# A minibinder for an HPr family protein, side chain by side chain

Our target was a bacterial HPr family phosphocarrier protein: MDKGTSISLPRSWRGEVKREEGKEERIEERRLTIKNKLGLHARAANMIVRVANRYEADITVEKDGIEANGKSIMGLLMLAAGKGSKIVVRARGQDAKEAVEELSELIEGKFGEE

We started from this 90-residue minibinder: MTVKEFLRSLPDDEALEAAATLFQTLAKKVKKNKPTSAKEINKLVDEATKEAIKKHPKQKKVIEQFKKLLEKGVKKTGGNRKEFMDFLEN

Predicted structure:
Amino acid sequence: MDKGTSISLPRSWRGEVKREEGKEERIEERRLTIKNKLGLHARAANMIVRVANRYEADITVEKDGIEANGKSIMGLLMLAAGKGSKIVVRARGQDAKEAVEELSELIEGKFGEE
Amino acid sequence: MTVKEFLRSLPDDEALEAAATLFQTLAKKVKKNKPTSAKEINKLVDEATKEAIKKHPKQKKVIEQFKKLLEKGVKKTGGNRKEFMDFLEN
């Protein structure tokens, strides 16, 4: 299984859930723009990983068709997402909504930097 | 020790940026050169290490520590490129 390959989600999956093996699986997606001066550099990537690790959901960050595991600092750094980059944060799992909301706040708040 | 654990153990942003430079440089070289053996991957590790030290001379110790972890990863994965990239991501 290749890492960093795009994983497609249905465009209309927002708000809909599919039952799977006795549990609801939620899929959430948010389109965001990197706003901090340094972009997704090592500190910022590490902050994403720390937030993402608090959630059970599978989390991905996509830029230009390239997906990275949101819990992997290597994957995030490989995106090379500078200021102005358009990214998509996706989460799949029971806490996907909460994960996407907190990650959105982190990114829109510019990782607490300029 | 995993790559993730190593990076989280670093004391400050300067150490983290230096380790990230080694990591990003190595990943780019592996993708470009498509090595097929442990010897080839270790050569790329050596090259990436030298480049990272040149960029971050004050962080030579951190970079050398990361190099040793990467060499253990090459040995553990037997020089398989895909397994080594998986090691880097965890």

The site ran from the target's His41 along a helix carrying Ala42, Arg43, Asn46, Val49, Arg50 and Asn53. It also took in Lys71 and Ser72 in a loop, and a nonpolar helical patch of Ile73, Met74, Leu77 and Met78. The starting binder met this surface mainly with its helix 2. Every structure and binding effect here was predicted, and none was measured.

Each step altered the best design so far, which I'll call the parent sequence.

## Along the binder's helix 2

We began with E17Y. The binder's Glu17 hydrogen-bonded to the target's His41 and to the backbone of Ala42, against which it also rested. With E17Y, the design likely ranked below the parent sequence as a binder. It could not be placed reliably on the target, so I can only suggest that tyrosine failed to replace the carboxylate's hydrogen bonds.

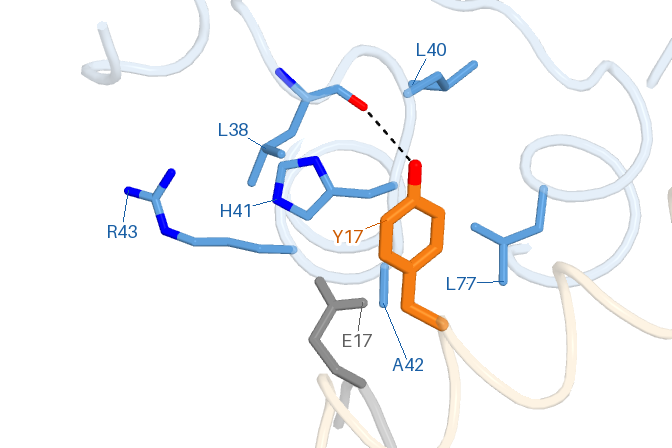
E17Y, with the old side chain gray, the new one orange, and target residues including His41, Ala42 and Arg43 blue. Here and below, any dashes link polar atoms that lie close in one sampled model; the description keeps to bonds found in a majority of the models.

Next came L16Q+L88W. Leu16 lay against the target's Ala42, Asn46 and Ile73, while Leu88, in helix 5, grazed Met74. For binding, the pair was predicted to be detrimental. No dependable arrangement of the complex emerged, leaving neither substitution individually to blame.

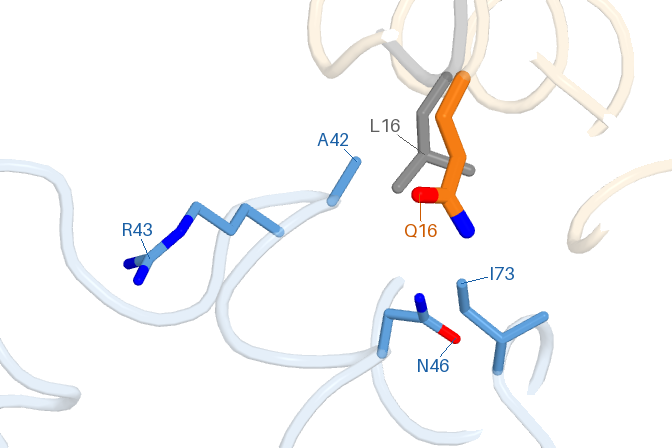
L16Q, laid onto the earlier design's pose, near the target's Ala42, Asn46 and Ile73.

D13P replaced an aspartate that leaned on the target's Arg43. This variant was expected to bind less tightly than the parent sequence. Its placement was uncertain, but proline removes both a negative charge and a backbone hydrogen-bond donor, and either could have mattered.

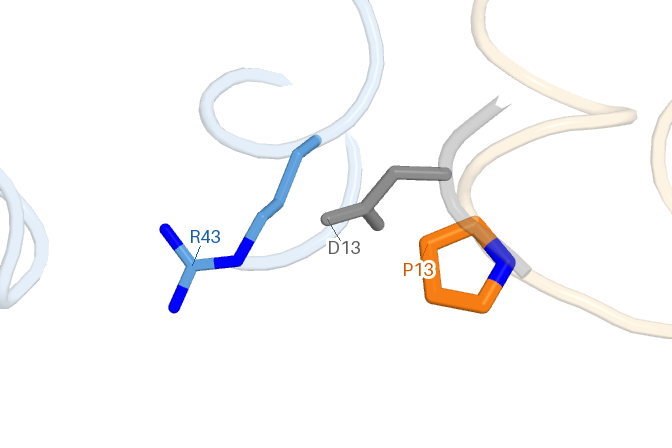
D13P beside the target's Arg43.

## Helix 1 and the His41 contact

K4N+R8F changed two residues in the binder's helix 1. Both had brushed the target's Asn53, and Lys4 also skimmed Lys71. With this pair, the binder was predicted to rank far above the parent sequence, and both substitutions were carried forward. Asn4 hydrogen-bonded to the target's Ile73 backbone and Phe8 settled against Val49 and Ile73, although the binder's Gln24 lost its hydrogen bond to the Leu77 backbone. Trading two glancing, positively charged side chains for closer contacts probably helped, but this step could not divide the credit.

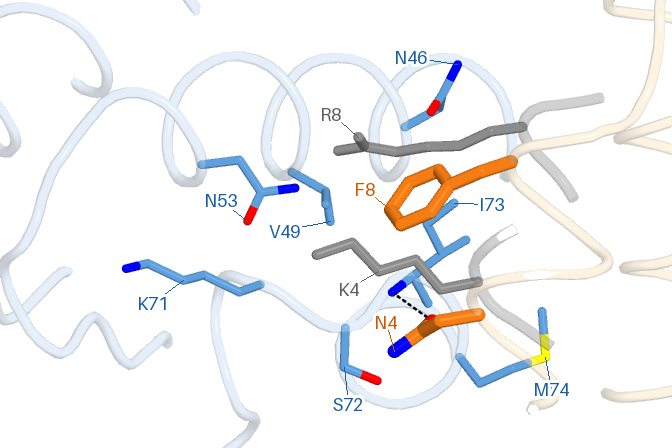
K4N+R8F among the target's Val49, Asn53, Lys71 and Ile73.

E17L returned to the glutamate, which now touched the target's Ala42 and hydrogen-bonded to His41 and the Arg43 backbone. Its computed effect on binding was unfavorable. Leucine kept only a faint contact with Ala42, suggesting that the missing hydrogen bonds mattered.

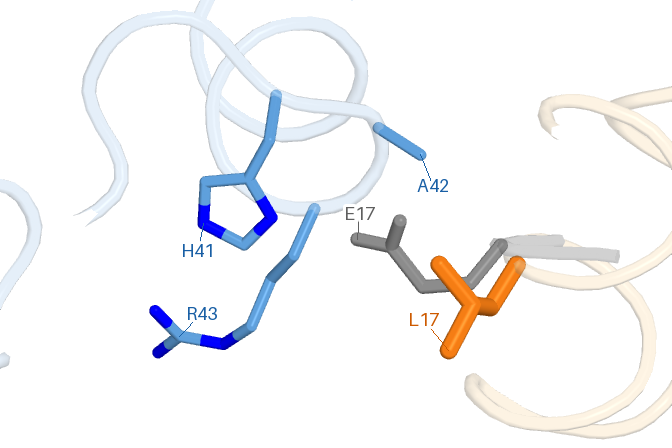
E17L beside the target's His41, Ala42 and Arg43.

L7F enlarged a helix 1 residue that sat against the target's Ile73 and Met74. The modelled complex was tighter, and this variant became the parent sequence. Phe7 kept the same partners, perhaps covering them more fully with its ring. Elsewhere, the binder's Phe8 backbone gained a hydrogen bond to the target's Arg50, while its Leu16 left Ala42.

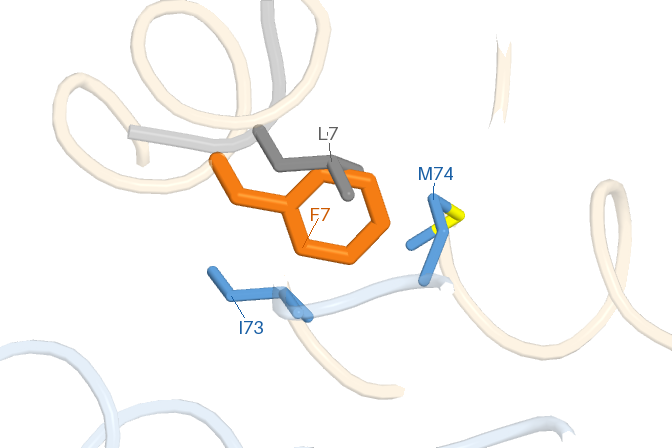
L7F with the target's Ile73 and Met74.

Then came N4V+E17S. Asn4 hydrogen-bonded to the target's backbone at Lys71 and Ile73; Glu17 bonded to His41 and touched Ala42. The resulting binder likely ranked far below the parent sequence. It had no trustworthy docked position. Valine's side chain cannot hydrogen-bond and serine has little reach, so two polar anchors may have gone together.

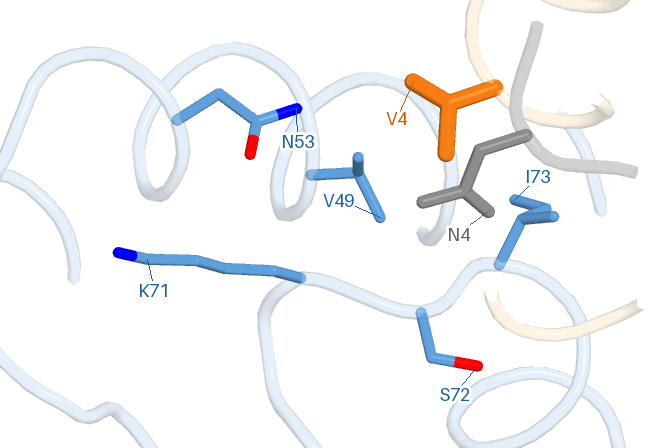
N4V near the target's Lys71, Ser72 and Ile73.

## The rim and the Val49 patch

M85R altered a helix 5 methionine that only just reached the target's Met78. As far as binding went, it was predicted to be neutral, and the parent sequence stayed. Arg85 made no lasting contact with the target, consistent with a peripheral position.

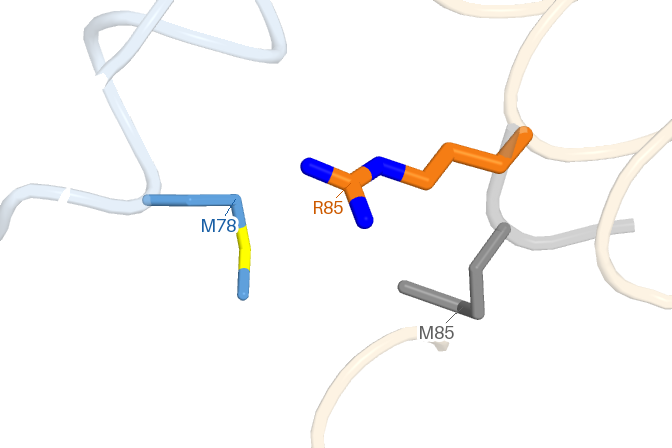
M85R near the target's Met78.

In F8E+N90Q, the outgoing Phe8 lay against the target's Val49, Arg50 and Ile73, while the terminal Asn90 had no regular partner. The variant was computed to bind less tightly than the parent sequence. Glu8 merely grazed Asn53, and Gln90 stayed unengaged. Lost nonpolar packing at position 8 seemed the likelier cause, though it was not isolated.

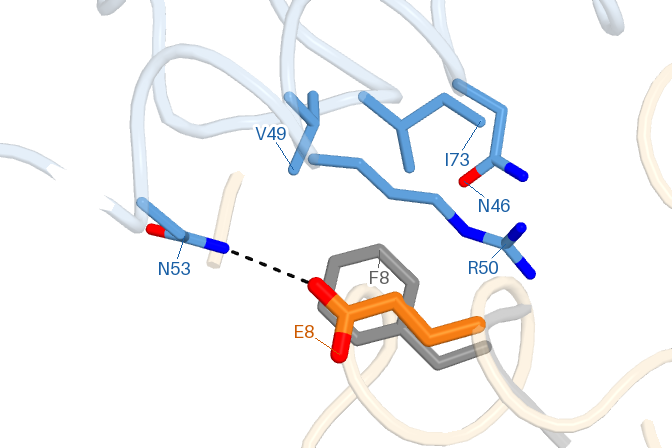
F8E among the target's Val49, Arg50, Asn53 and Ile73.

F8V+F66E changed that same phenylalanine along with Phe66 in helix 4, which lightly touched the target's Met74. This binder was expected to rank below the parent sequence. Val8 kept the backbone hydrogen bond to Arg50 but lost the packing, and Glu66 held no consistent target contact. Either change could have contributed.

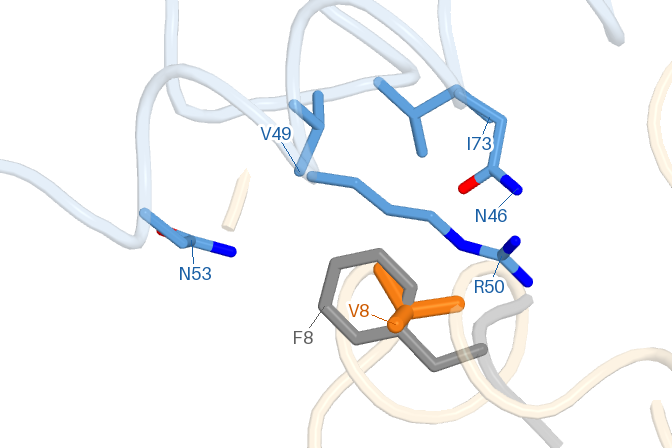
F8V with the target's Val49, Arg50 and Ile73.

## Around the target's arginines

L16R+E17H replaced a leucine resting on the target's Asn46 and the glutamate engaging His41 and Ala42. The pair was predicted to harm binding. Arg16 still met Asn46 but brought positive charge close to the target's Arg50, and His17 only brushed Ala42. Repulsion and the lost hydrogen bond were both plausible costs.

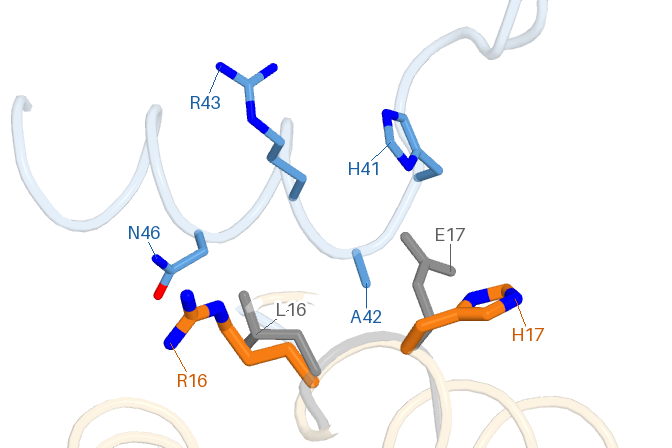
L16R+E17H beside the target's His41, Ala42, Arg43 and Asn46.

F8H exchanged the ring lying across the target's Val49, Arg50 and Ile73. The modelled complex held far less tightly than that of the parent sequence. His8 retained only the packing against Arg50, although the binder's Leu16 regained Ala42. A smaller, more polar ring apparently suited this patch poorly.

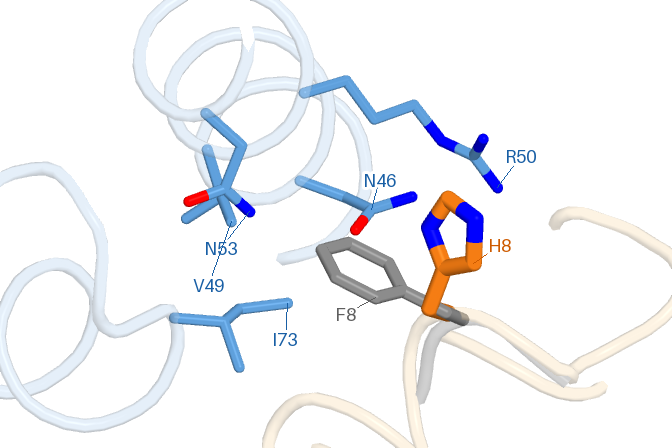
F8H facing the target's Val49, Arg50 and Ile73.

D13L removed an aspartate that by now both touched the target's Arg43 and formed a salt bridge with it. With D13L, the binder likely ranked far below the parent sequence. Leucine touched Arg43 without pairing with its charge. The binder's Leu16 regained Ala42, but its Phe8 and Glu17 lost their hydrogen bonds to Arg50 and His41, so the disturbance seemed to spread.

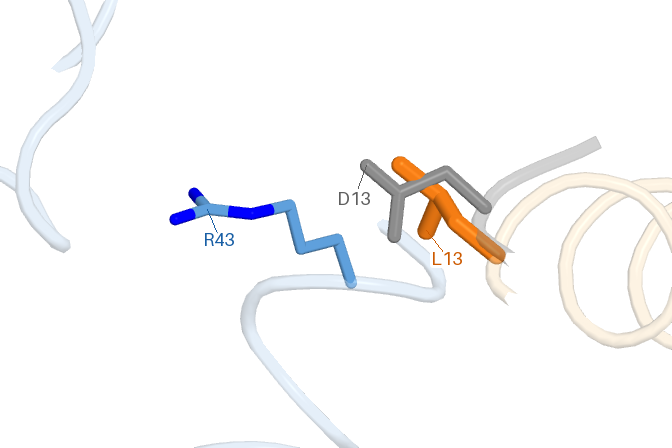
D13L next to the target's Arg43.

D13Y put tyrosine in place of that same partner of Arg43. For binding, this was computed to be strongly detrimental. Tyr13 lay against Arg43 with no salt bridge, and the binder's Phe8 lost both its packing and its hydrogen bond with Arg50. Alongside proline and leucine, this suggested a preference for a small, acidic residue.

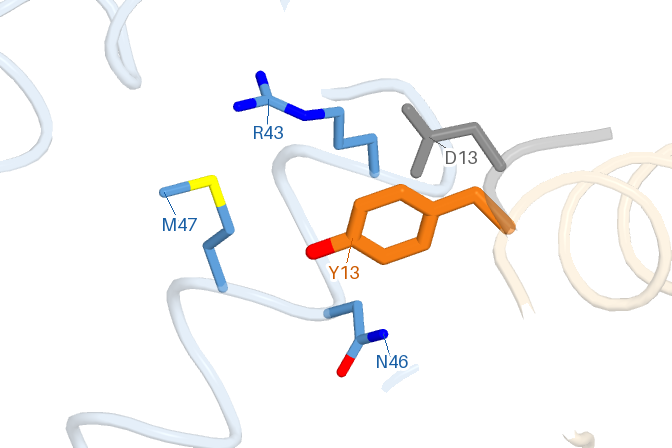
D13Y near the target's Arg43, Asn46 and Met47.

F8L again replaced the ring covering the target's Val49, Arg50 and Ile73. The variant was predicted to bind about as tightly as the parent sequence, which was retained. Leu8 preserved those contacts and the backbone hydrogen bond to Arg50. Sufficient nonpolar reach, then, seemed to matter more than aromaticity.

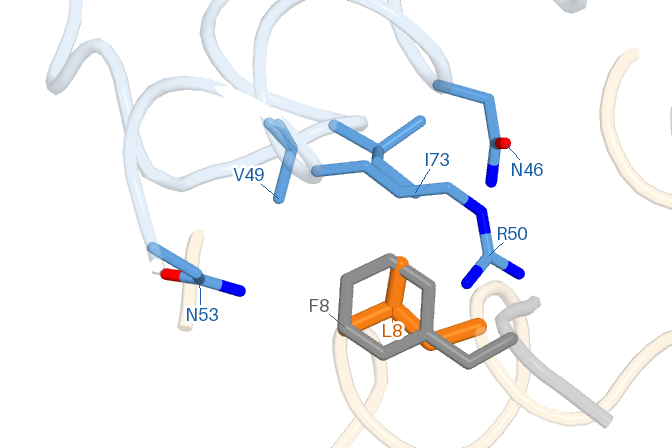
F8L among the target's Val49, Arg50 and Ile73.

## The nonpolar surfaces at Met74 and Val49

F23L changed a helix 2 residue pressed against the target's Met74, Leu77 and Met78. With F23L, the binder likely ranked far above the parent sequence, and it took over that role. Leu23 touched only Met74, but the binder's Ala20 and Gln24 now met Leu77, and Gln24 recovered its hydrogen bond to that residue's backbone. The smaller side chain may have let the helix seat better. Meanwhile, the binder's Leu16 left Asn46 and its Asp13 lost the salt bridge, so that bridge was probably not the whole story at position 13.

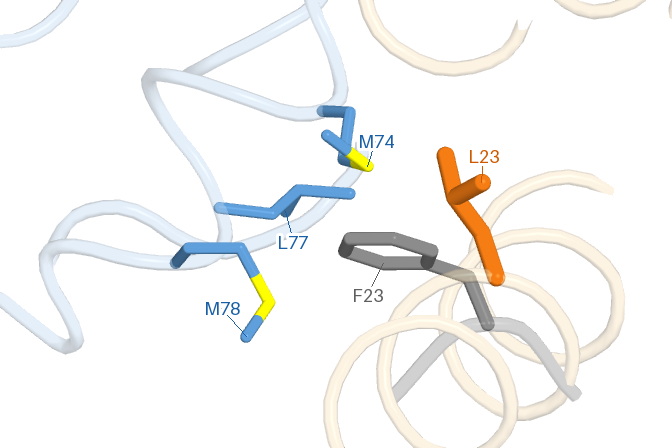
F23L beside the target's Met74, Leu77 and Met78.

F8V was then made alone, where Phe8 contacted the target's Asn46, Val49 and Arg50. Its predicted effect on binding was detrimental. Val8 only skimmed Asn46 and Arg50, without the backbone hydrogen bond. The binder's Asn4 also lost its packing against Ile73, while its Leu16 returned to Asn46. Valine was probably too short.

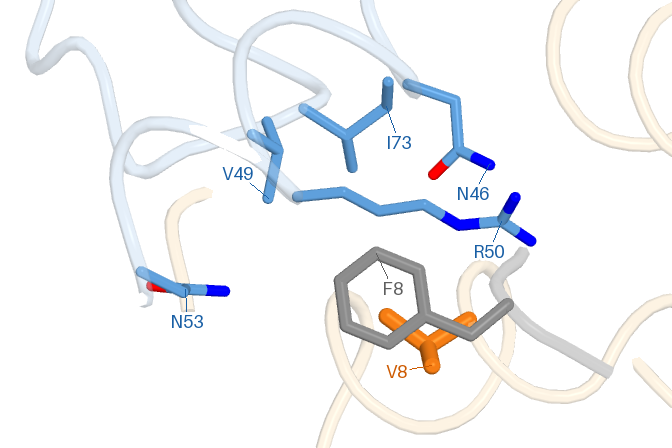
F8V near the target's Asn46, Val49 and Arg50.

## The whole interface

The best design carried K4N+L7F+R8F+F23L and was predicted to bind far better than the start, with a confidently modelled interface.

Its sequence was: MTVNEFFFSLPDDEALEAAATLLQTLAKKVKKNKPTSAKEINKLVDEATKEAIKKHPKQKKVIEQFKKLLEKGVKKTGGNRKEFMDFLEN

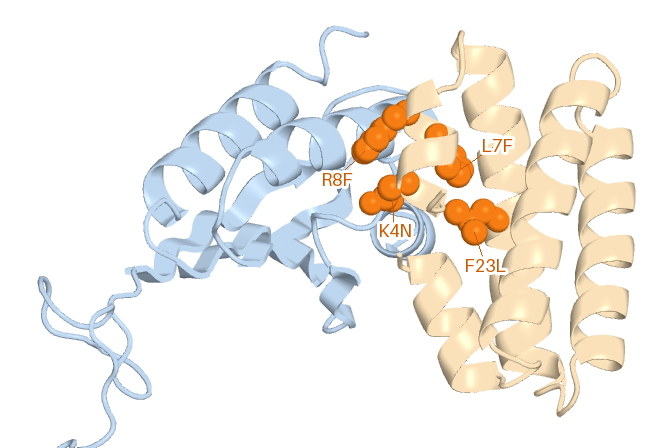
The final complex, with the target pale blue, the binder pale orange, and side chains that differ from the start as orange spheres.

So what did this target want? In the binder's helix 1, the predictions favored phenylalanine at position 7 against the target's Ile73, and a large nonpolar residue, phenylalanine or leucine, at position 8 against Val49 and Arg50. Asparagine at position 4 supplied hydrogen bonds to the target's backbone, though its contribution was never isolated.

In helix 2, they favored aspartate at position 13 beside the target's Arg43, glutamate at 17 bonding to His41 and the Ala42 backbone, and leucine over phenylalanine at 23, with the binder's Ala20 and Gln24 meeting Leu77. Leu16, changed only in pairs, stayed. The binder's Ala27, Lys28, Leu88 and Glu89 completed the interface around the target's Ser72, Met74 and Met78, but none was varied alone.

The predictions argued against short or polar side chains at position 8, against giving up the acidic residues at 13 and 17, and, more tentatively, against placing positive charge near the target's Arg50.